Biochemist: The target is the bacterial UPF0250 protein BJN45_02125.

Target sequence: MASYKDTLLEFPCDFPLKIMGKAHDELAQVVLTIVTRHAPDFDGASMEMRASSGGNYLSLTCTVVATSKPQLDALYTDLTAHPLVKVVL

Starting minibinder: NLEEERRIVEETLEFRAPPDSEDFLEFFLEFLRDFAKFLERVLRKYALPGVPVSVVMEVNGRDVRLIAKANKKFIEVVRKIKDLVLGK

Predicted structure:
Amino acid sequence: MASYKDTLLEFPCDFPLKIMGKAHDELAQVVLTIVTRHAPDFDGASMEMRASSGGNYLSLTCTVVATSKPQLDALYTDLTAHPLVKVVL
Amino acid sequence: NLEEERRIVEETLEFRAPPDSEDFLEFFLEFLRDFAKFLERVLRKYALPGVPVSVVMEVNGRDVRLIAKANKKFIEVVRKIKDLVLGK
């Protein structure tokens, strides 16, 4: 019996998915496609992007309205599976 | 009971930067600092008034520890995020 179940992540909530990948012209579109597949209300214009100082990597932040843990699990699974994506937090 | 719910606990997330360029390592550390700010924001949003909250980032070469301290009730949010990110 787990007394801490009462402290579970409360849905819906704003959840900032943070993605790092190689600096590639298609990275933002790949990420946007995956995110909107699982969070169709996501506004792509709200996606934040930063480049590394050497220009070889991009960091993207997609703040989604998370509605369930399975939704988040699916997002992490699909994002991490893509070869352009290096890290998802 | 209320005393248990207000007790301060600690949860640690451990990351290791893969071997790569200095550009990657610097950016990876910045990436984790932003993530630590997110964790702290989550804990502070739900913390009871007067309950201390902290997320500290410790770096040792390519090893990084994010150490979250908050009351027991809200540290479980950090644990769920840890499970999503690290699979544990």

All structures and effects on binding discussed here are predicted by computation, not measured.

What does E76N do in the binder's third helix?

Structural biologist: It is predicted to leave binding about the same. E76 has no stable contact with the target, and the shorter, neutral asparagine only grazes target K5. The starting design remains the running best.

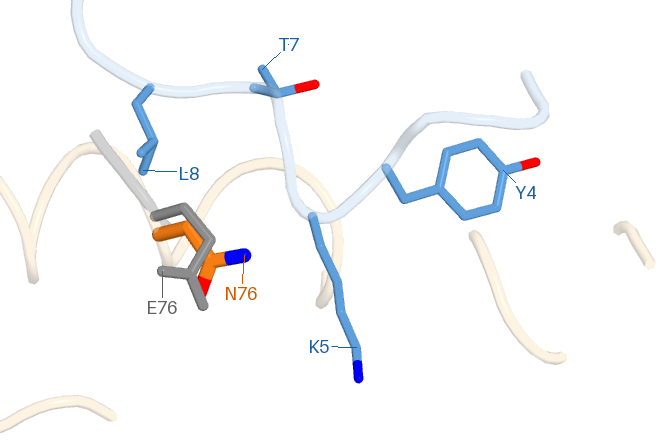
E76N, with the old side chain in gray, the new one in orange, and target Y4, K5, T7 and L8 in blue. These views use one predicted model apiece and draw its polar contacts as dashes; a bond that most other predictions lack is treated as absent in the text.

Biochemist: What about D23L+I81M, in the second and third helices?

Structural biologist: This variant is predicted to impair binding, so neither edit is kept. Binder D23 hydrogen-bonds to target S52 and N56 and to the backbone of G54 and N56. Leucine's side chain cannot make those bonds and only brushes target S53 and G54. Binder M81 gains packing against target L9 and F15. Losing the polar network is the likelier cause, though the pair does not separate the two effects.

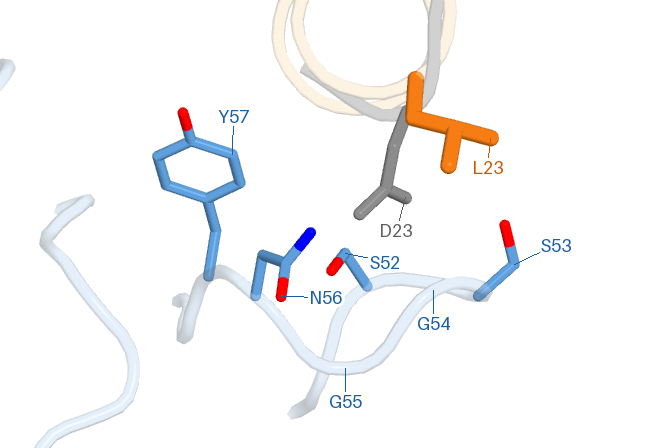
D23L beside target residues S52 through Y57.

Biochemist: And D23Y+E76L?

Structural biologist: The pair is predicted to diminish binding and is set aside. Tyrosine also loses the aspartate's hydrogen bonds and merely skims target S53 and G54, while binder position 76 has no lasting contact before or after. Both replacements of D23 suggest that this target loop prefers a compact hydrogen-bond acceptor.

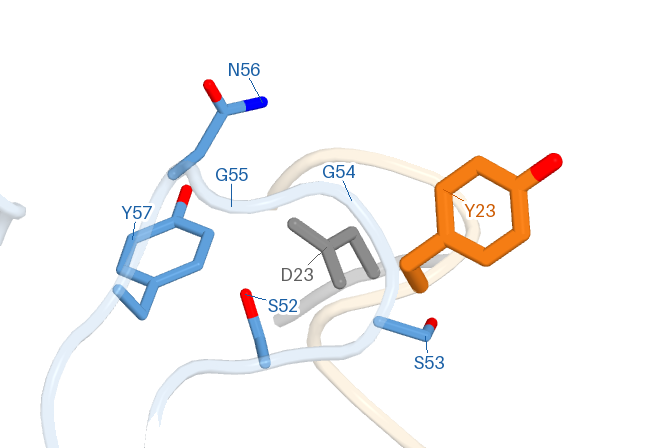
D23Y with target S52, S53, G54, G55, N56 and Y57.

Biochemist: How does V85I fare, near the end of the third helix?

Structural biologist: Predicted binding is essentially unchanged, so valine stays. Both side chains rest against target Y76 and L89. Binder V77 picks up a contact with target T7, but the extra carbon at position 85 finds no new partner.

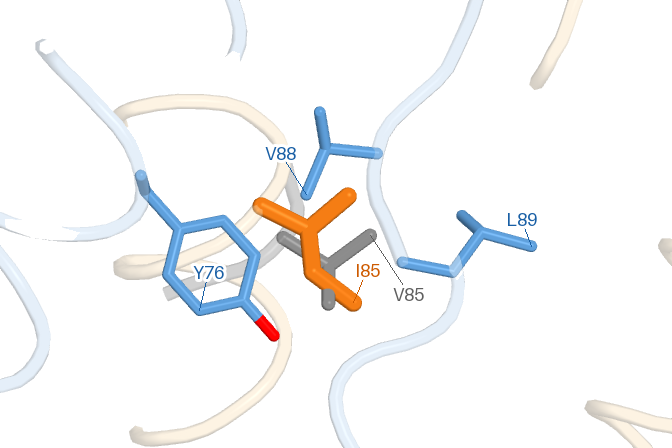
V85I with target Y76, V88 and L89.

Biochemist: What does E76L do by itself?

Structural biologist: It has no clear effect on predicted binding and is not kept. Where glutamate has no stable partner, leucine makes only glancing contact with target D6 and T7. This points to D23Y as the damaging edit in the earlier pair.

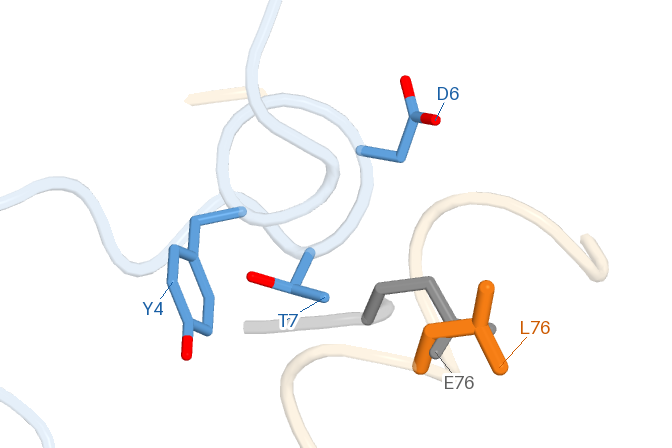
E76L with target Y4, D6 and T7.

Biochemist: And a small polar residue there, E76S?

Structural biologist: Binding is expected to stay level. Neither glutamate nor serine engages the target consistently, so the running best is still the starting design.

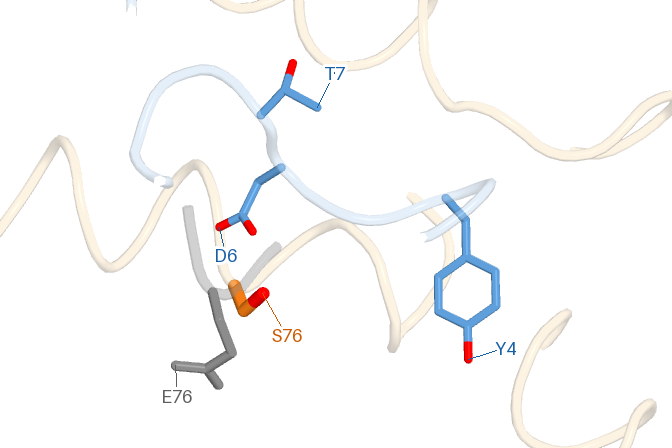
E76S with target Y4, D6 and T7.

Biochemist: What happens with P19E, in the loop before the second helix?

Structural biologist: It is predicted to boost binding. Proline has no stable target contact, whereas glutamate forms a salt bridge with target K86 and both lies against and hydrogen-bonds to target Y57. Binder D20 gives up its own hydrogen bond to that tyrosine. The reach and negative charge of glutamate plausibly make the exchange worthwhile, and this variant becomes the running best.

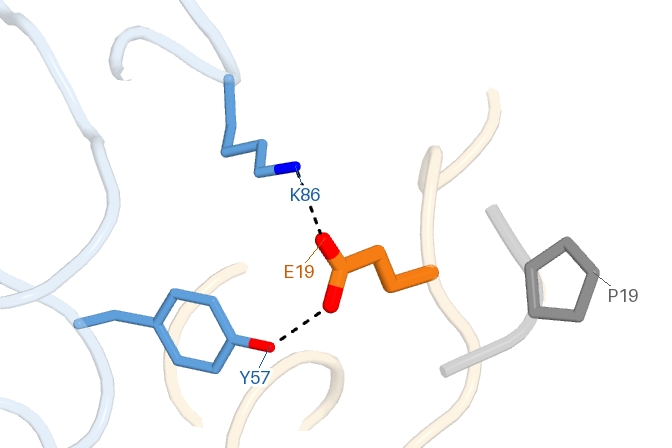
P19E with target Y57 and K86.

Biochemist: On that background, what about the charge reversal K80E in the third helix?

Structural biologist: That is predicted to improve binding, and it is carried forward with P19E. Lysine lies against target L8 and L9. Glutamate keeps those contacts, hydrogen-bonds to the backbone of both, and adds packing and a hydrogen bond with target T7. A carboxylate can accept bonds from backbone amides, which lysine's amino group cannot, and that may explain the gain. Elsewhere, binder D34 gains packing with target K18, and binder E76 loses contact with target Y4.

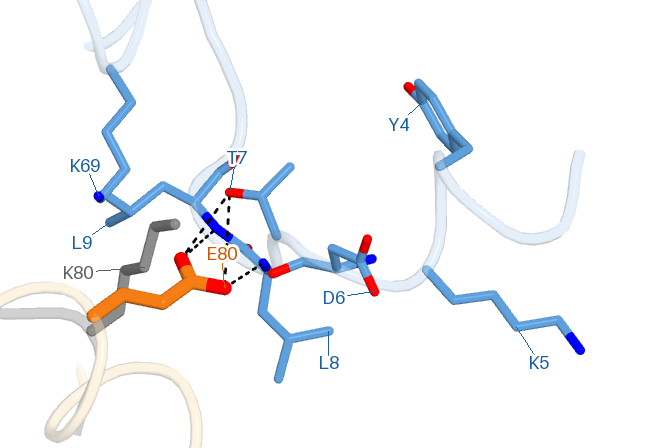
K80E with target residues Y4 through L9 and K69.

Biochemist: What does F38Y do in the second helix?

Structural biologist: Predicted binding hardly moves, so phenylalanine stays. Binder F38 contacts target F15 and P16, while tyrosine retains only P16 and its hydroxyl gains no bond to the target. Binder D34 also loses its packing against target K18, with little apparent cost.

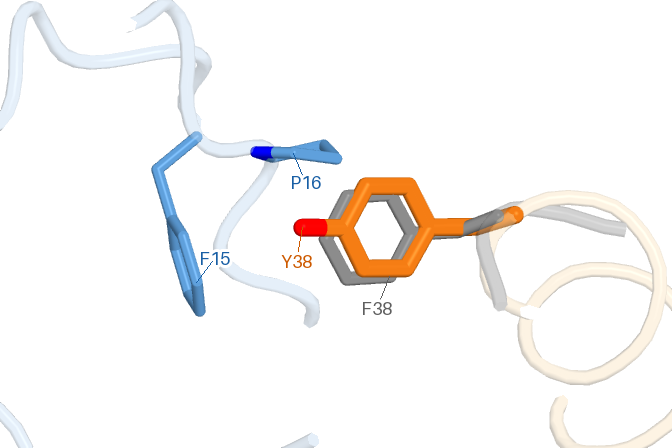
F38Y with target F15 and P16.

Biochemist: And the same substitution earlier in that helix, F28Y?

Structural biologist: It too is predicted to leave binding much as it is. The ring keeps target V87 but loses M20, while binder E19 gains packing with target K86. These shifts may offset each other, and the running best keeps F28.

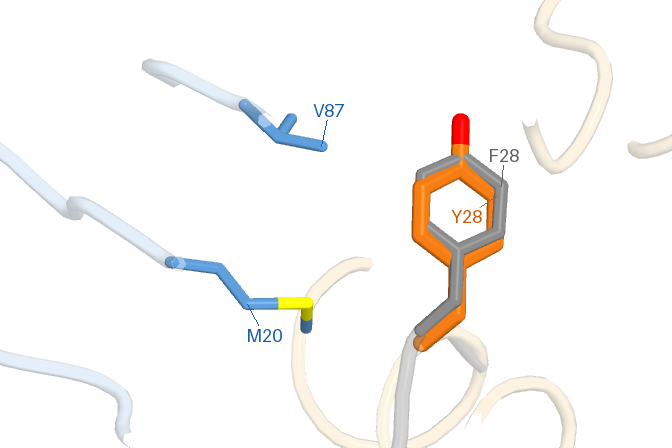
F28Y with target M20 and V87.

Biochemist: How about L32W+V77I, in the second and third helices?

Structural biologist: Together they are predicted to impair binding severely, and both are dropped. Tryptophan still meets target L89, as leucine does, while isoleucine keeps target L8 but loses L9. Binder F27 gains target R50, but binder F15, P18 and F28 lose their contacts with target L89, V87 and M20, respectively. Such scattered losses suggest that added bulk disturbs the overall fit, although neither edit can be blamed alone.

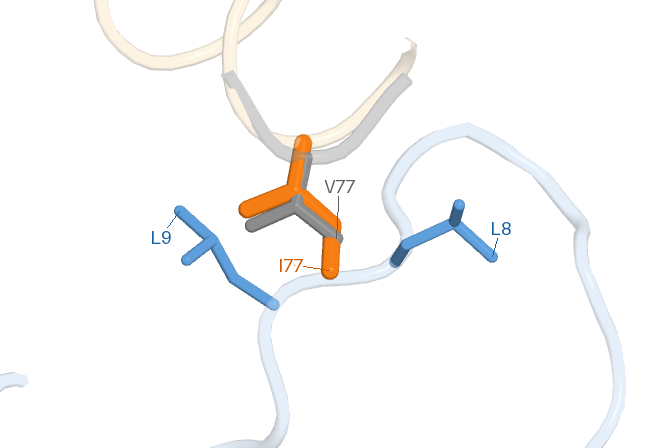
V77I with target L8 and L9.

Biochemist: What does F31N do, in the middle of the second helix?

Structural biologist: The edit is predicted to boost binding and joins the running best. Phenylalanine touches target K18, I19, M20, S59, V87 and L89. Asparagine keeps packing with K18 and M20 and makes a hydrogen bond to S59, while binder F27 gains contact with target R50. A small amide may suit this partly polar patch of the target's strands better than a large ring, despite covering less of it.

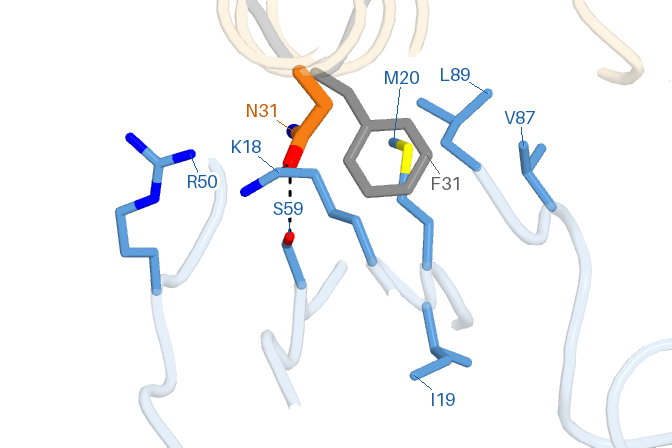
F31N with target K18, I19, M20, R50, S59, V87 and L89.

Biochemist: Back in the third helix, what about E76T?

Structural biologist: No appreciable change in binding is predicted, and E76 stays. In the running best, that glutamate rests on target L8, whereas threonine only grazes T7. Binder E80 also loses its contacts with target T7 and its bond to the L8 backbone. The contacts do not explain why those losses cost so little.

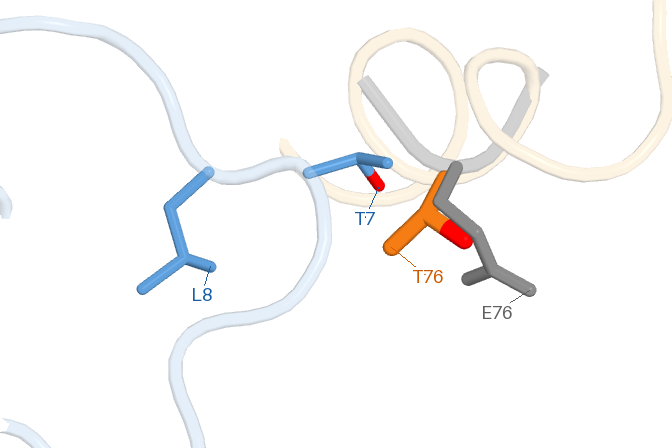
E76T with target T7 and L8.

Biochemist: And F74A+K88R, in the third helix and at the binder's C terminus?

Structural biologist: This variant is predicted to improve binding, so both edits are carried forward. Position 74 has no stable target contact with either side chain. K88 has none either, but arginine forms a salt bridge with target D73, lies against Y76 and hydrogen-bonds to T77. Binder E80 gains a salt bridge with target K69 while losing its bond to the L9 backbone, and binder I81 gains target F15. Arginine's broad, charged group seems well suited to this target helix, but an indirect contribution from F74A cannot be excluded.

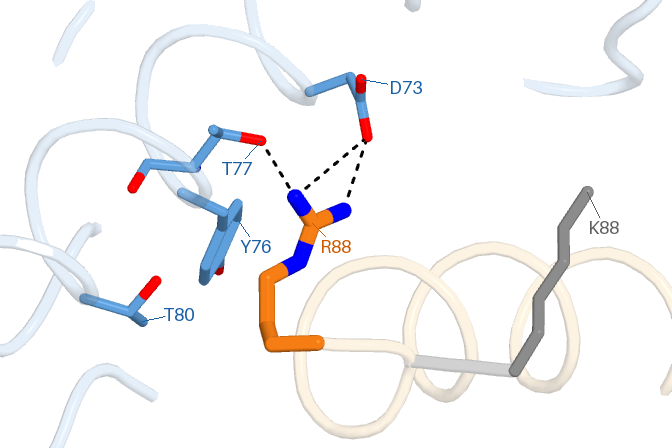
K88R, with the old binder laid onto the new pose, beside target D73, Y76, T77 and T80.

Biochemist: What does S21N do in the loop before the second helix?

Structural biologist: Modelled binding stays about level, so serine is retained. Asparagine turns a faint contact with target Y57 into a hydrogen bond. Other binder residues already engage that tyrosine, which may be why another bond adds little.

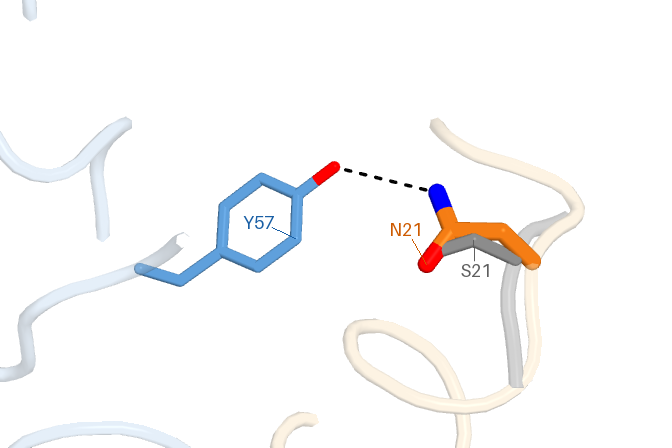
S21N with target Y57.

Biochemist: How does I81V fare in the third helix?

Structural biologist: It is predicted to be neutral for binding and is not adopted. Isoleucine sits against target F15, which the shorter valine scarcely reaches. That particular contact appears to contribute little.

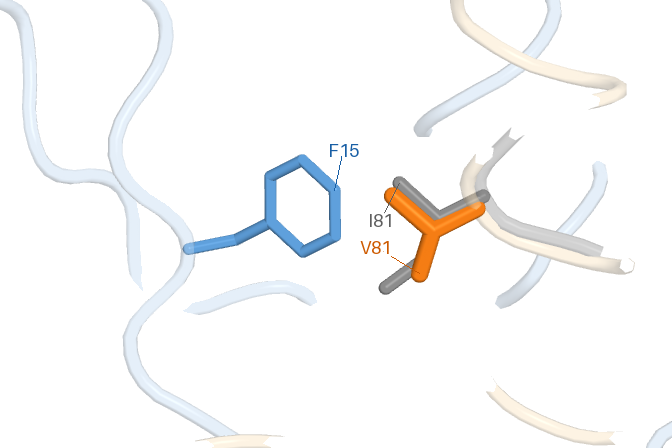
I81V with target F15.

Biochemist: And F27L, in the second helix?

Structural biologist: Predicted binding is about the same, and F27 stays. Leucine loses target A51 but keeps M20, R50, S52, Y57, L58 and S59. Hydrophobic bulk seems to matter more here than an aromatic ring.

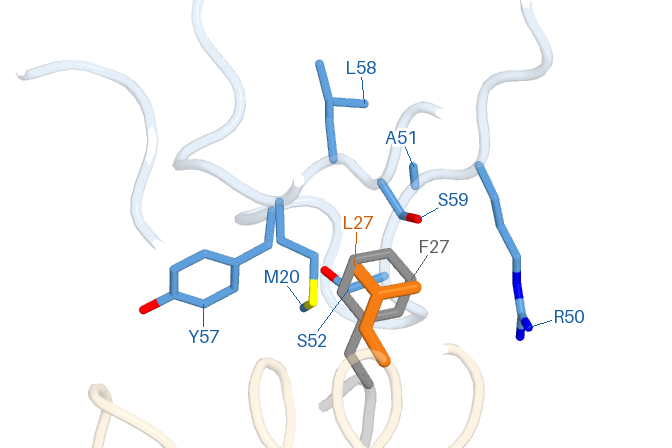
F27L with target M20, R50, A51, S52, Y57, L58 and S59.

Biochemist: Which design is best overall?

Structural biologist: The one carrying P19E+F31N+F74A+K80E+K88R, a combination predicted to improve binding greatly over the start.

Its sequence is: NLEEERRIVEETLEFRAPEDSEDFLEFFLENLRDFAKFLERVLRKYALPGVPVSVVMEVNGRDVRLIAKANKKAIEVVREIKDLVLGR

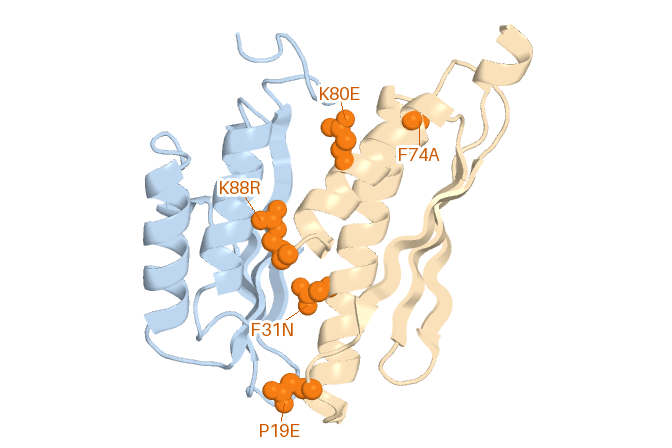
The whole final complex, with the target in pale blue, the binder in pale orange, and side chains that differ from the start as orange spheres.

Biochemist: What does this target want from a binder?

Structural biologist: The predictions favor a hydrophobic contact surface with well-placed polar groups. Binder F24, F27 and F28 gather around target M20, binder F15, L32 and F35 meet target L89, and binder L84 and V85 lie against target Y76. Conservative changes at binder positions 27, 28, 38, 81 and 85 are tolerated without a predicted gain.

Among the polar positions, they favor aspartate at 23 for the target's S52 to N56 loop, glutamate at 19 for target Y57 and K86, a small amide at 31 for target S59, and glutamate at 80 for target T7, the neighboring backbone and K69. Arginine at 88, facing target D73 and T77, is favored in combination with alanine at 74. Binder position 76 is largely indifferent to the replacements tried.

The predictions argue against replacing binder D23 with a bulky, uncharged side chain, and against enlarging positions 32 and 77 together.